Client: The target is a homolog of stage 0 sporulation protein A, from Bacillota.

Target sequence: MVVVRIAVIDDEKGILLSVSLFLELEGHTPLTFSSPLEALKSINGENVDLIILDMRMPEMNGERVANLLKANPETRNIPLILFSAHESLPEVAERVGAQGILEKPFHFEKLNDLINSFLQ

Starting binder: SDLERLLKLVKQYEKLFNFYREALEEYKENIGKDPEAAESFMRQAIMMKEALLKMEKTIERLEKKIEKNGGGKEELKEVKKIMKYYLSQ

Predicted complex (target, then binder):
Amino acid sequence: MVVVRIAVIDDEKGILLSVSLFLELEGHTPLTFSSPLEALKSINGENVDLIILDMRMPEMNGERVANLLKANPETRNIPLILFSAHESLPEVAERVGAQGILEKPFHFEKLNDLINSFLQ
Amino acid sequence: SDLERLLKLVKQYEKLFNFYREALEEYKENIGKDPEAAESFMRQAIMMKEALLKMEKTIERLEKKIEKNGGGKEELKEVKKIMKYYLSQ
Repeated sequence: MVVVRIAVIDDEKGILLSVSLFLELEGHTPLTFSSPLEALKSINGENVDLIILDMRMPEMNGERVANLLKANPETRNIPLILFSAHESLPEVAERVGAQGILEKPFHFEKLNDLINSFLQ
Repeated sequence: SDLERLLKLVKQYEKLFNFYREALEEYKENIGKDPEAAESFMRQAIMMKEALLKMEKTIERLEKKIEKNGGGKEELKEVKKIMKYYLSQ
């Protein structure tokens, strides 16, 4: 199993903690951000291999965050998985060029399978 | 070491359990008042519970492994006491 550095961007503390602990148990290195602005300042291709991004956050809409990540040369090539409880995820993923989607709540085995698909 | 990993996992388990408990309390506070908030807290609780269950299995496996190797008797006694408390919740 390959160790992956995974940024998790979500304003819900319970989600951040549960996802990060699961990722650690699977041998990965989570980097958690409750602020999309802090994530945008901190993430680059030298410190993160994969981004998991929540679509609804009060500080900044997740689609806007995704667009900013894809516009930035330092982050545009990092694979992006979208999280949401909303049905429009496939349409948004296509618009922003995201590489995966995951509807909340999800079983962590689905997250694990999706991560492993990017390591191929 | 396995003992260091176990002690770290138990601390993380306790922290997550507290967030899980808080989410359930927020769900109860919002049910019948703010359905969207209640649904959000329930979604959070579901995911935290799944993580807690996976951590419980990992903690149990590490306890047994350490027991077989014969080290950390005092630390194992404390871990078993802590886990018994949380599993009774």

What is the site like?

Consultant: Target helices supply a largely hydrophobic surface, including I15, L17, L21, F22 and F108, alongside loops carrying E12 and K104 through H107. Two binder helices lie against it. All structures and binding effects here come from computation, not measurement. Each round's mutations are made in the best binder so far, the incumbent.

Client: Binder M48, in helix 2, rests on target G14. After M48→T, is binding more or less avid?

Consultant: Far less avid, the prediction suggests. Threonine only grazes target G14 and S18. Glycine has no side chain, so covering it probably takes methionine's reach.

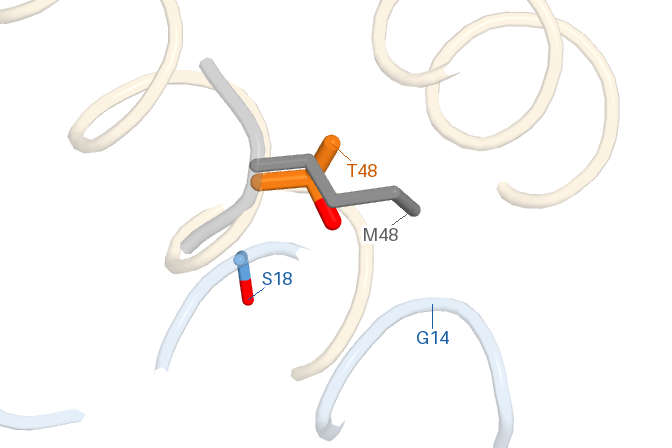
M48→T near target G14 and S18, with the old side chain gray, the new one orange and target residues blue. Dashes in these pictures mark polar contacts in a single prediction; the description keeps to bonds found in a majority of the models.

Client: Binder L16, in helix 1, touches target L17, S18 and L21. True or false: L16→R weakens binding.

Consultant: True, predicted binding falls steeply. No reliable complex emerges, presumably because a charge sits badly between the target's leucines.

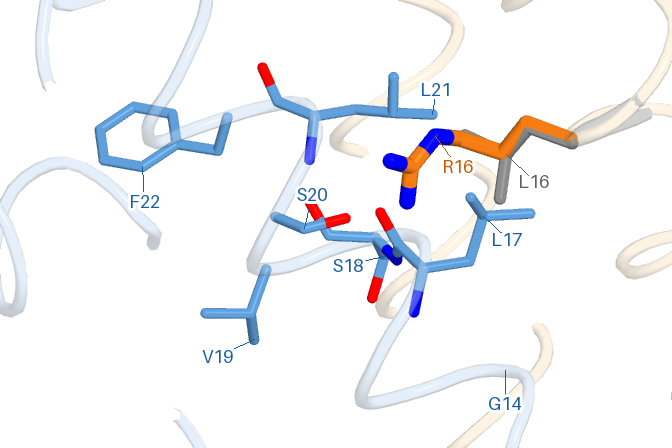
L16→R overlaid on the incumbent's pose, near target L17, S18 and L21.

Client: Binder F19, in helix 1, lies against target K13 and L17. Does F19→Q cost anything?

Consultant: Yes, a large predicted loss, with no dependable placement. Glutamine probably cannot replace the ring's broad nonpolar face.

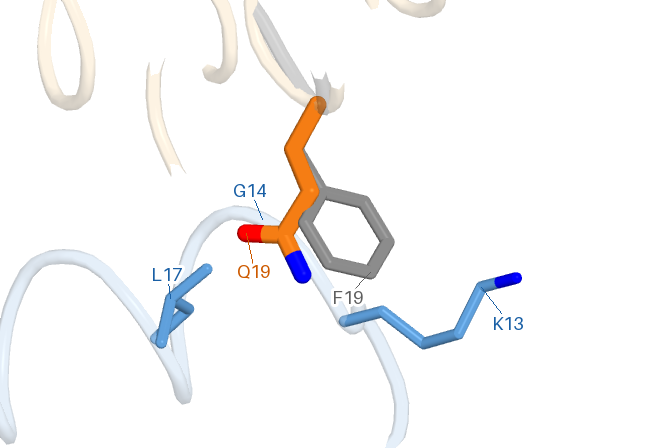
F19→Q overlaid on the incumbent's pose, near target K13, G14 and L17.

Client: Binder Q12, in helix 1, touches target L21 and hydrogen-bonds to E24. Should I expect Q12→R to boost binding?

Consultant: No, expect a sharp decline. Arginine keeps target L21 and forms a salt bridge with E24, while binder L16 loses target S18. These contacts hardly explain the drop.

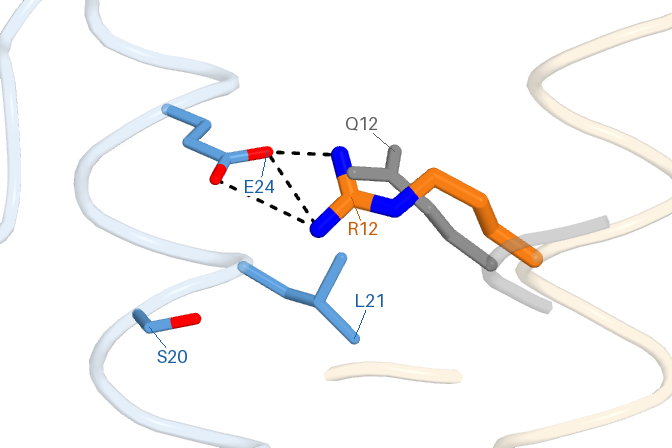
Q12→R beside target L21 and E24.

Client: Binder E50, in helix 2, touches target H107 and F108, hydrogen-bonding to the histidine and to F108's backbone. Could E50→K boost avidity?

Consultant: No, predicted avidity drops greatly, and the pose becomes uncertain. Lysine cannot accept hydrogen bonds as a carboxylate does, which likely matters here.

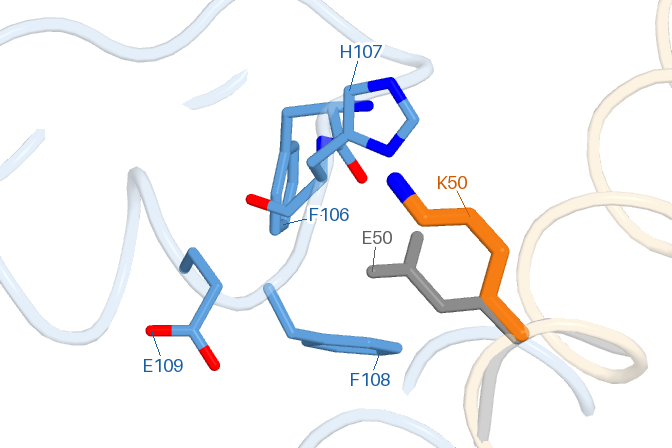
E50→K overlaid on the incumbent's pose, near target H107 and F108.

Client: Binder M47, in helix 2, nestles among target I15, K104, P105, F106 and F108. With M47→L plus Q12→R, at the position facing target L21 and E24, is binding more or less avid?

Consultant: Much less avid in the prediction, without a convincing complex. Q12→R is already damaging alone, so leucine's share is unknown.

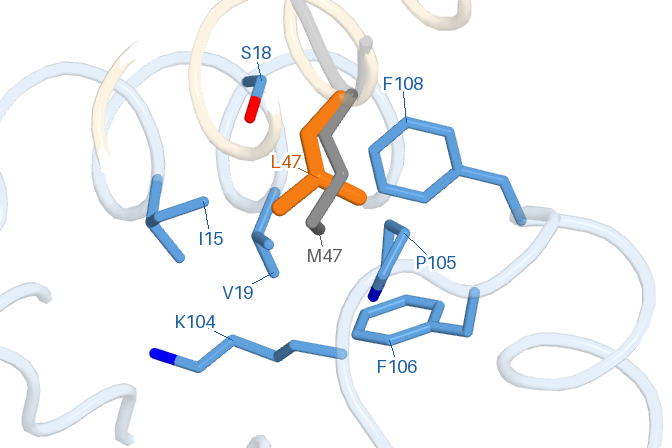
M47→L overlaid on the incumbent's pose, near target I15, P105 and F108.

Client: True or false: M47→Y, in that same target pocket, binds less well than the incumbent.

Consultant: True, far less well by prediction. No trustworthy pose appears; a rigid ring with a hydroxyl is probably too bulky for the pocket.

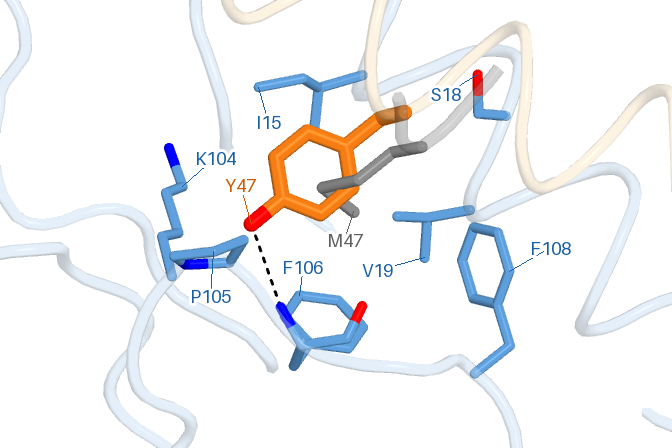
M47→Y among target I15, P105, F106 and F108.

Client: Does L16→Y, at the position touching target L17, S18 and L21, cost us binding?

Consultant: Yes, the computed loss is heavy, and the binder finds no clear seat. Tyrosine may be too large for this spot.

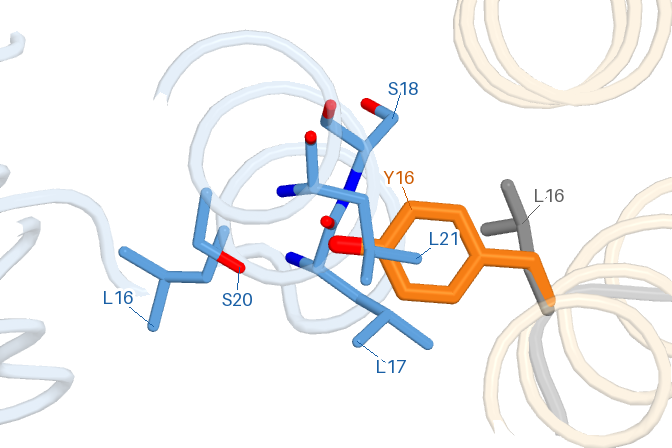
L16→Y overlaid on the incumbent's pose, near target L17, S18 and L21.

Client: Binder K15, in helix 1, touches target L17, and E50 bonds to target H107 and F108. Should I expect a boost from K15→E with E50→P?

Consultant: No, expect a major decline. Glutamate still touches target L17, but proline keeps only a contact with F108, without either hydrogen bond. Bonds to target E12 and E24 also vanish. Proline may distort the helix, though this round cannot separate the mutations.

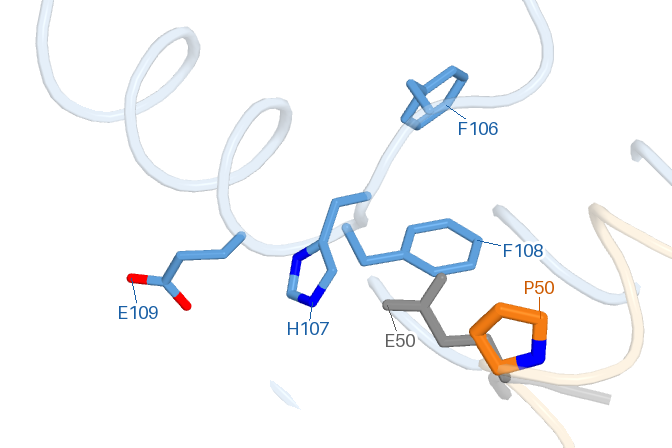
E50→P beside target H107 and F108.

Client: Could L16→M, again facing target L17, S18 and L21, boost avidity?

Consultant: No, predicted binding stays about level, so the incumbent remains. Methionine keeps both target leucines but loses S18. Unlike arginine or tyrosine, it is slim and nonpolar, which seems to suffice.

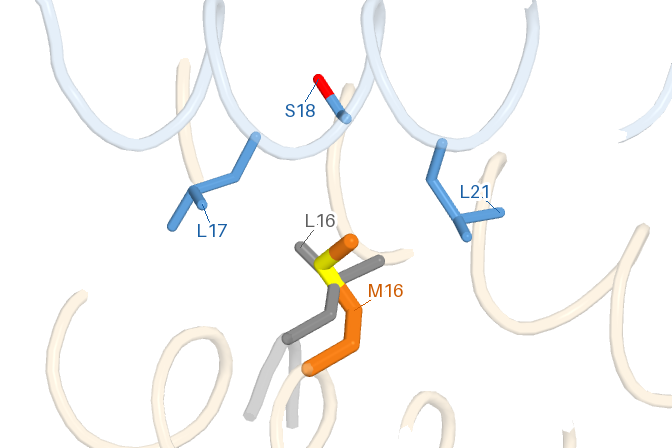
L16→M beside target L17, S18 and L21.

Client: Binder A51, in helix 2, sits against target S18 and F108. After A51→S with L16→E, beside target L17 and L21, is binding more or less avid?

Consultant: Far less avid, the model suggests, with no settled pose. Both add polarity to largely nonpolar surroundings, and either could be responsible.

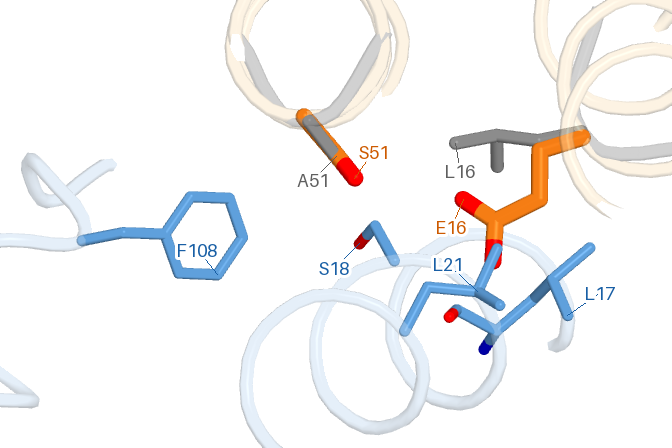
L16→E and A51→S overlaid on the incumbent's pose, near target L17, S18, L21 and F108.

Client: True or false: K15→E alone, at the position touching target L17, weakens binding.

Consultant: False, it is predicted to bind about as well, and the incumbent stays. Glutamate makes no lasting target contact, so this position seems peripheral. That points to proline in the earlier pairing.

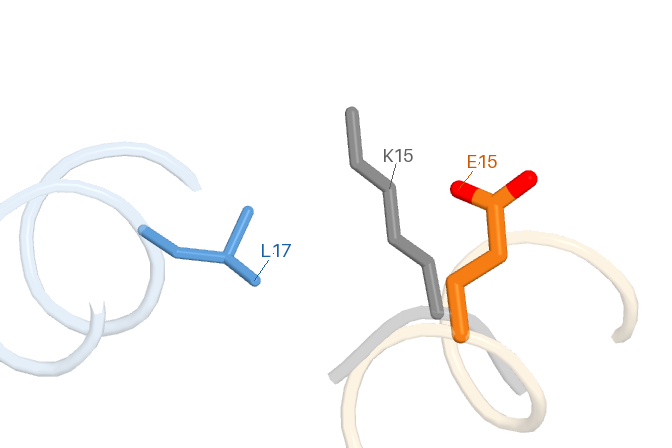
K15→E near target L17.

Client: Do L16→M and F19→A, where the old residues cover target K13, L17, S18 and L21, cost anything?

Consultant: Yes, predicted binding plunges, leaving no credible complex. Since L16→M alone is tolerated, losing the ring is the likely cause.

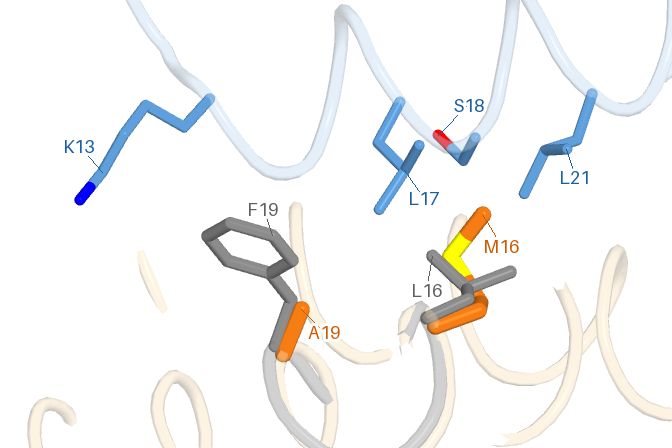
L16→M and F19→A overlaid on the incumbent's pose, near target K13, L17 and L21.

Client: Binder K54, in helix 2, touches target F22 and forms a salt bridge with E26. Should I expect a boost from K54→I with E50→D, at the position bonding to target H107 and F108?

Consultant: Yes, a large boost is predicted, and this becomes the incumbent. Aspartate keeps both hydrogen bonds. Isoleucine gives up the salt bridge but contacts target F22 and F108, while binder Q12 loses its bond to target E24. Hydrophobic packing against two rings is a plausible reason, but neither mutation appears alone.

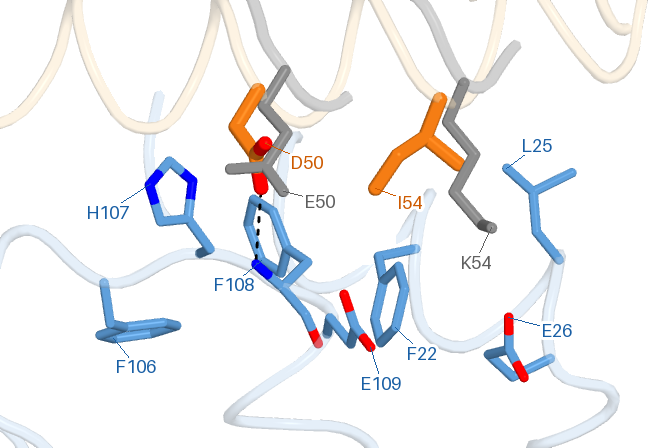
E50→D and K54→I near target F22, E26, H107 and F108.

Client: Binder M47 now touches target I15, K104, P105 and F106. Could M47→I boost avidity?

Consultant: Yes, it likely boosts binding, and it joins the incumbent. Isoleucine keeps those contacts and adds target F108. Its compact, branched shape probably fits where tyrosine's ring does not.

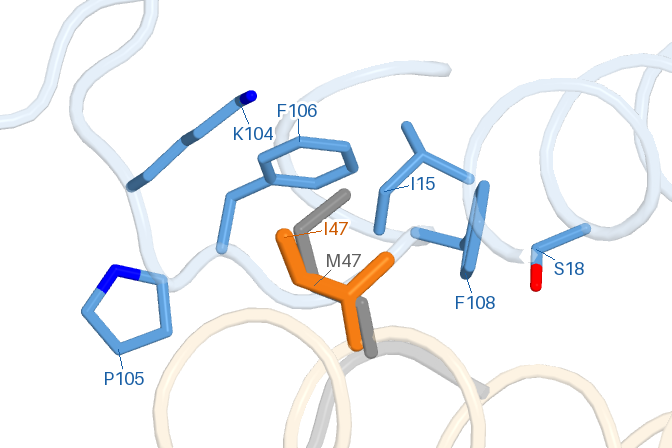
M47→I among target I15, K104, P105, F106 and F108.

Client: Binder S40, in helix 2, now just brushes target E12. After S40→N, is binding more or less avid?

Consultant: Apparently neither; predicted binding looks unchanged, so serine stays. Asparagine hydrogen-bonds to target E12, but water may compete for that bond.

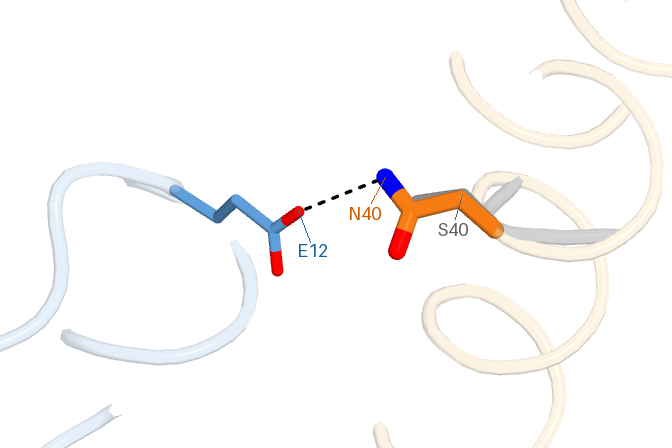
S40→N beside target E12.

Client: Binder I46, in helix 2, leans on target P105. True or false: I46→Q weakens binding.

Consultant: True, it is predicted to bind less well. Glutamine still reaches target P105, but a polar amide probably suits that nonpolar ring less.

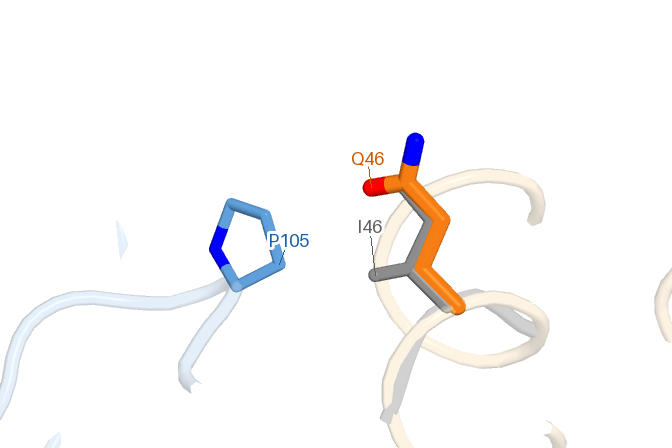
I46→Q beside target P105.

Client: Binder K15 touches target L17, and F19 covers target K13, G14 and L17. Does K15→E with F19→Y cost anything?

Consultant: No, predicted binding holds roughly steady, and the incumbent stands. Both keep their contacts. Tyrosine preserves the aromatic face that glutamine and alanine lack, which likely explains the tolerance.

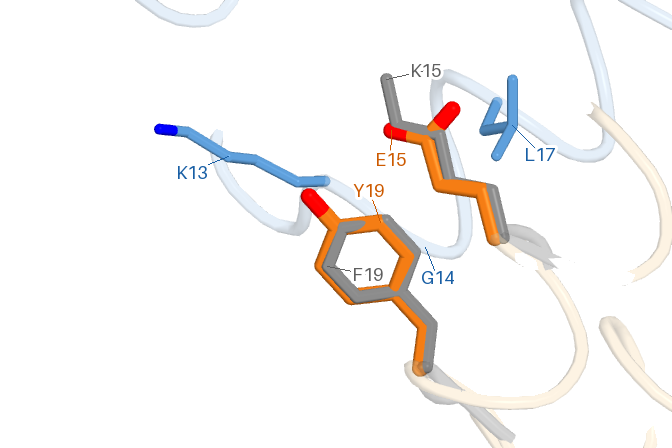
F19→Y and K15→E near target K13, G14 and L17.

Client: Which design is best overall?

Consultant: The one carrying M47→I, E50→D and K54→I. Its modelled interface is confident, and its predicted binding is far better than the starting binder's.

Final binder: SDLERLLKLVKQYEKLFNFYREALEEYKENIGKDPEAAESFMRQAIIMKDALLIMEKTIERLEKKIEKNGGGKEELKEVKKIMKYYLSQ

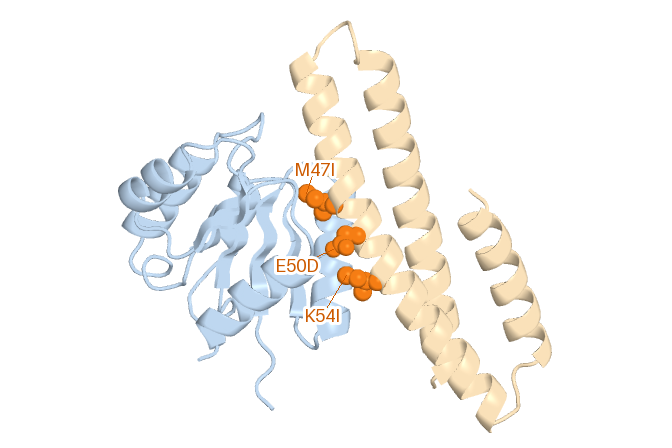
The final complex, with the target pale blue, the binder pale orange and side chains that differ from the start as orange spheres.

Client: What does this target want from a binder?

Consultant: On binder helix 2, the predictions favor isoleucine at 47 in the pocket between target I15 and F108, a hydrophobic residue at 46 against target P105, and methionine's reach at 48 over target G14. They also favor, as a pair, aspartate at 50 bonding to target H107 and F108's backbone, and isoleucine at 54 against target F22 and F108.

On helix 1, they favor leucine or methionine at 16 between target L17 and L21, and an aromatic ring at 19 over target K13 and L17. Binder positions 15 and 40 tolerate the changes tried.

They argue against charge or a large ring at 16, removing the ring at 19, tyrosine at 47, threonine at 48, glutamine at 46, and lysine or probably proline at 50. Arginine at 12 also fares poorly: a new salt bridge does not guarantee better predicted binding.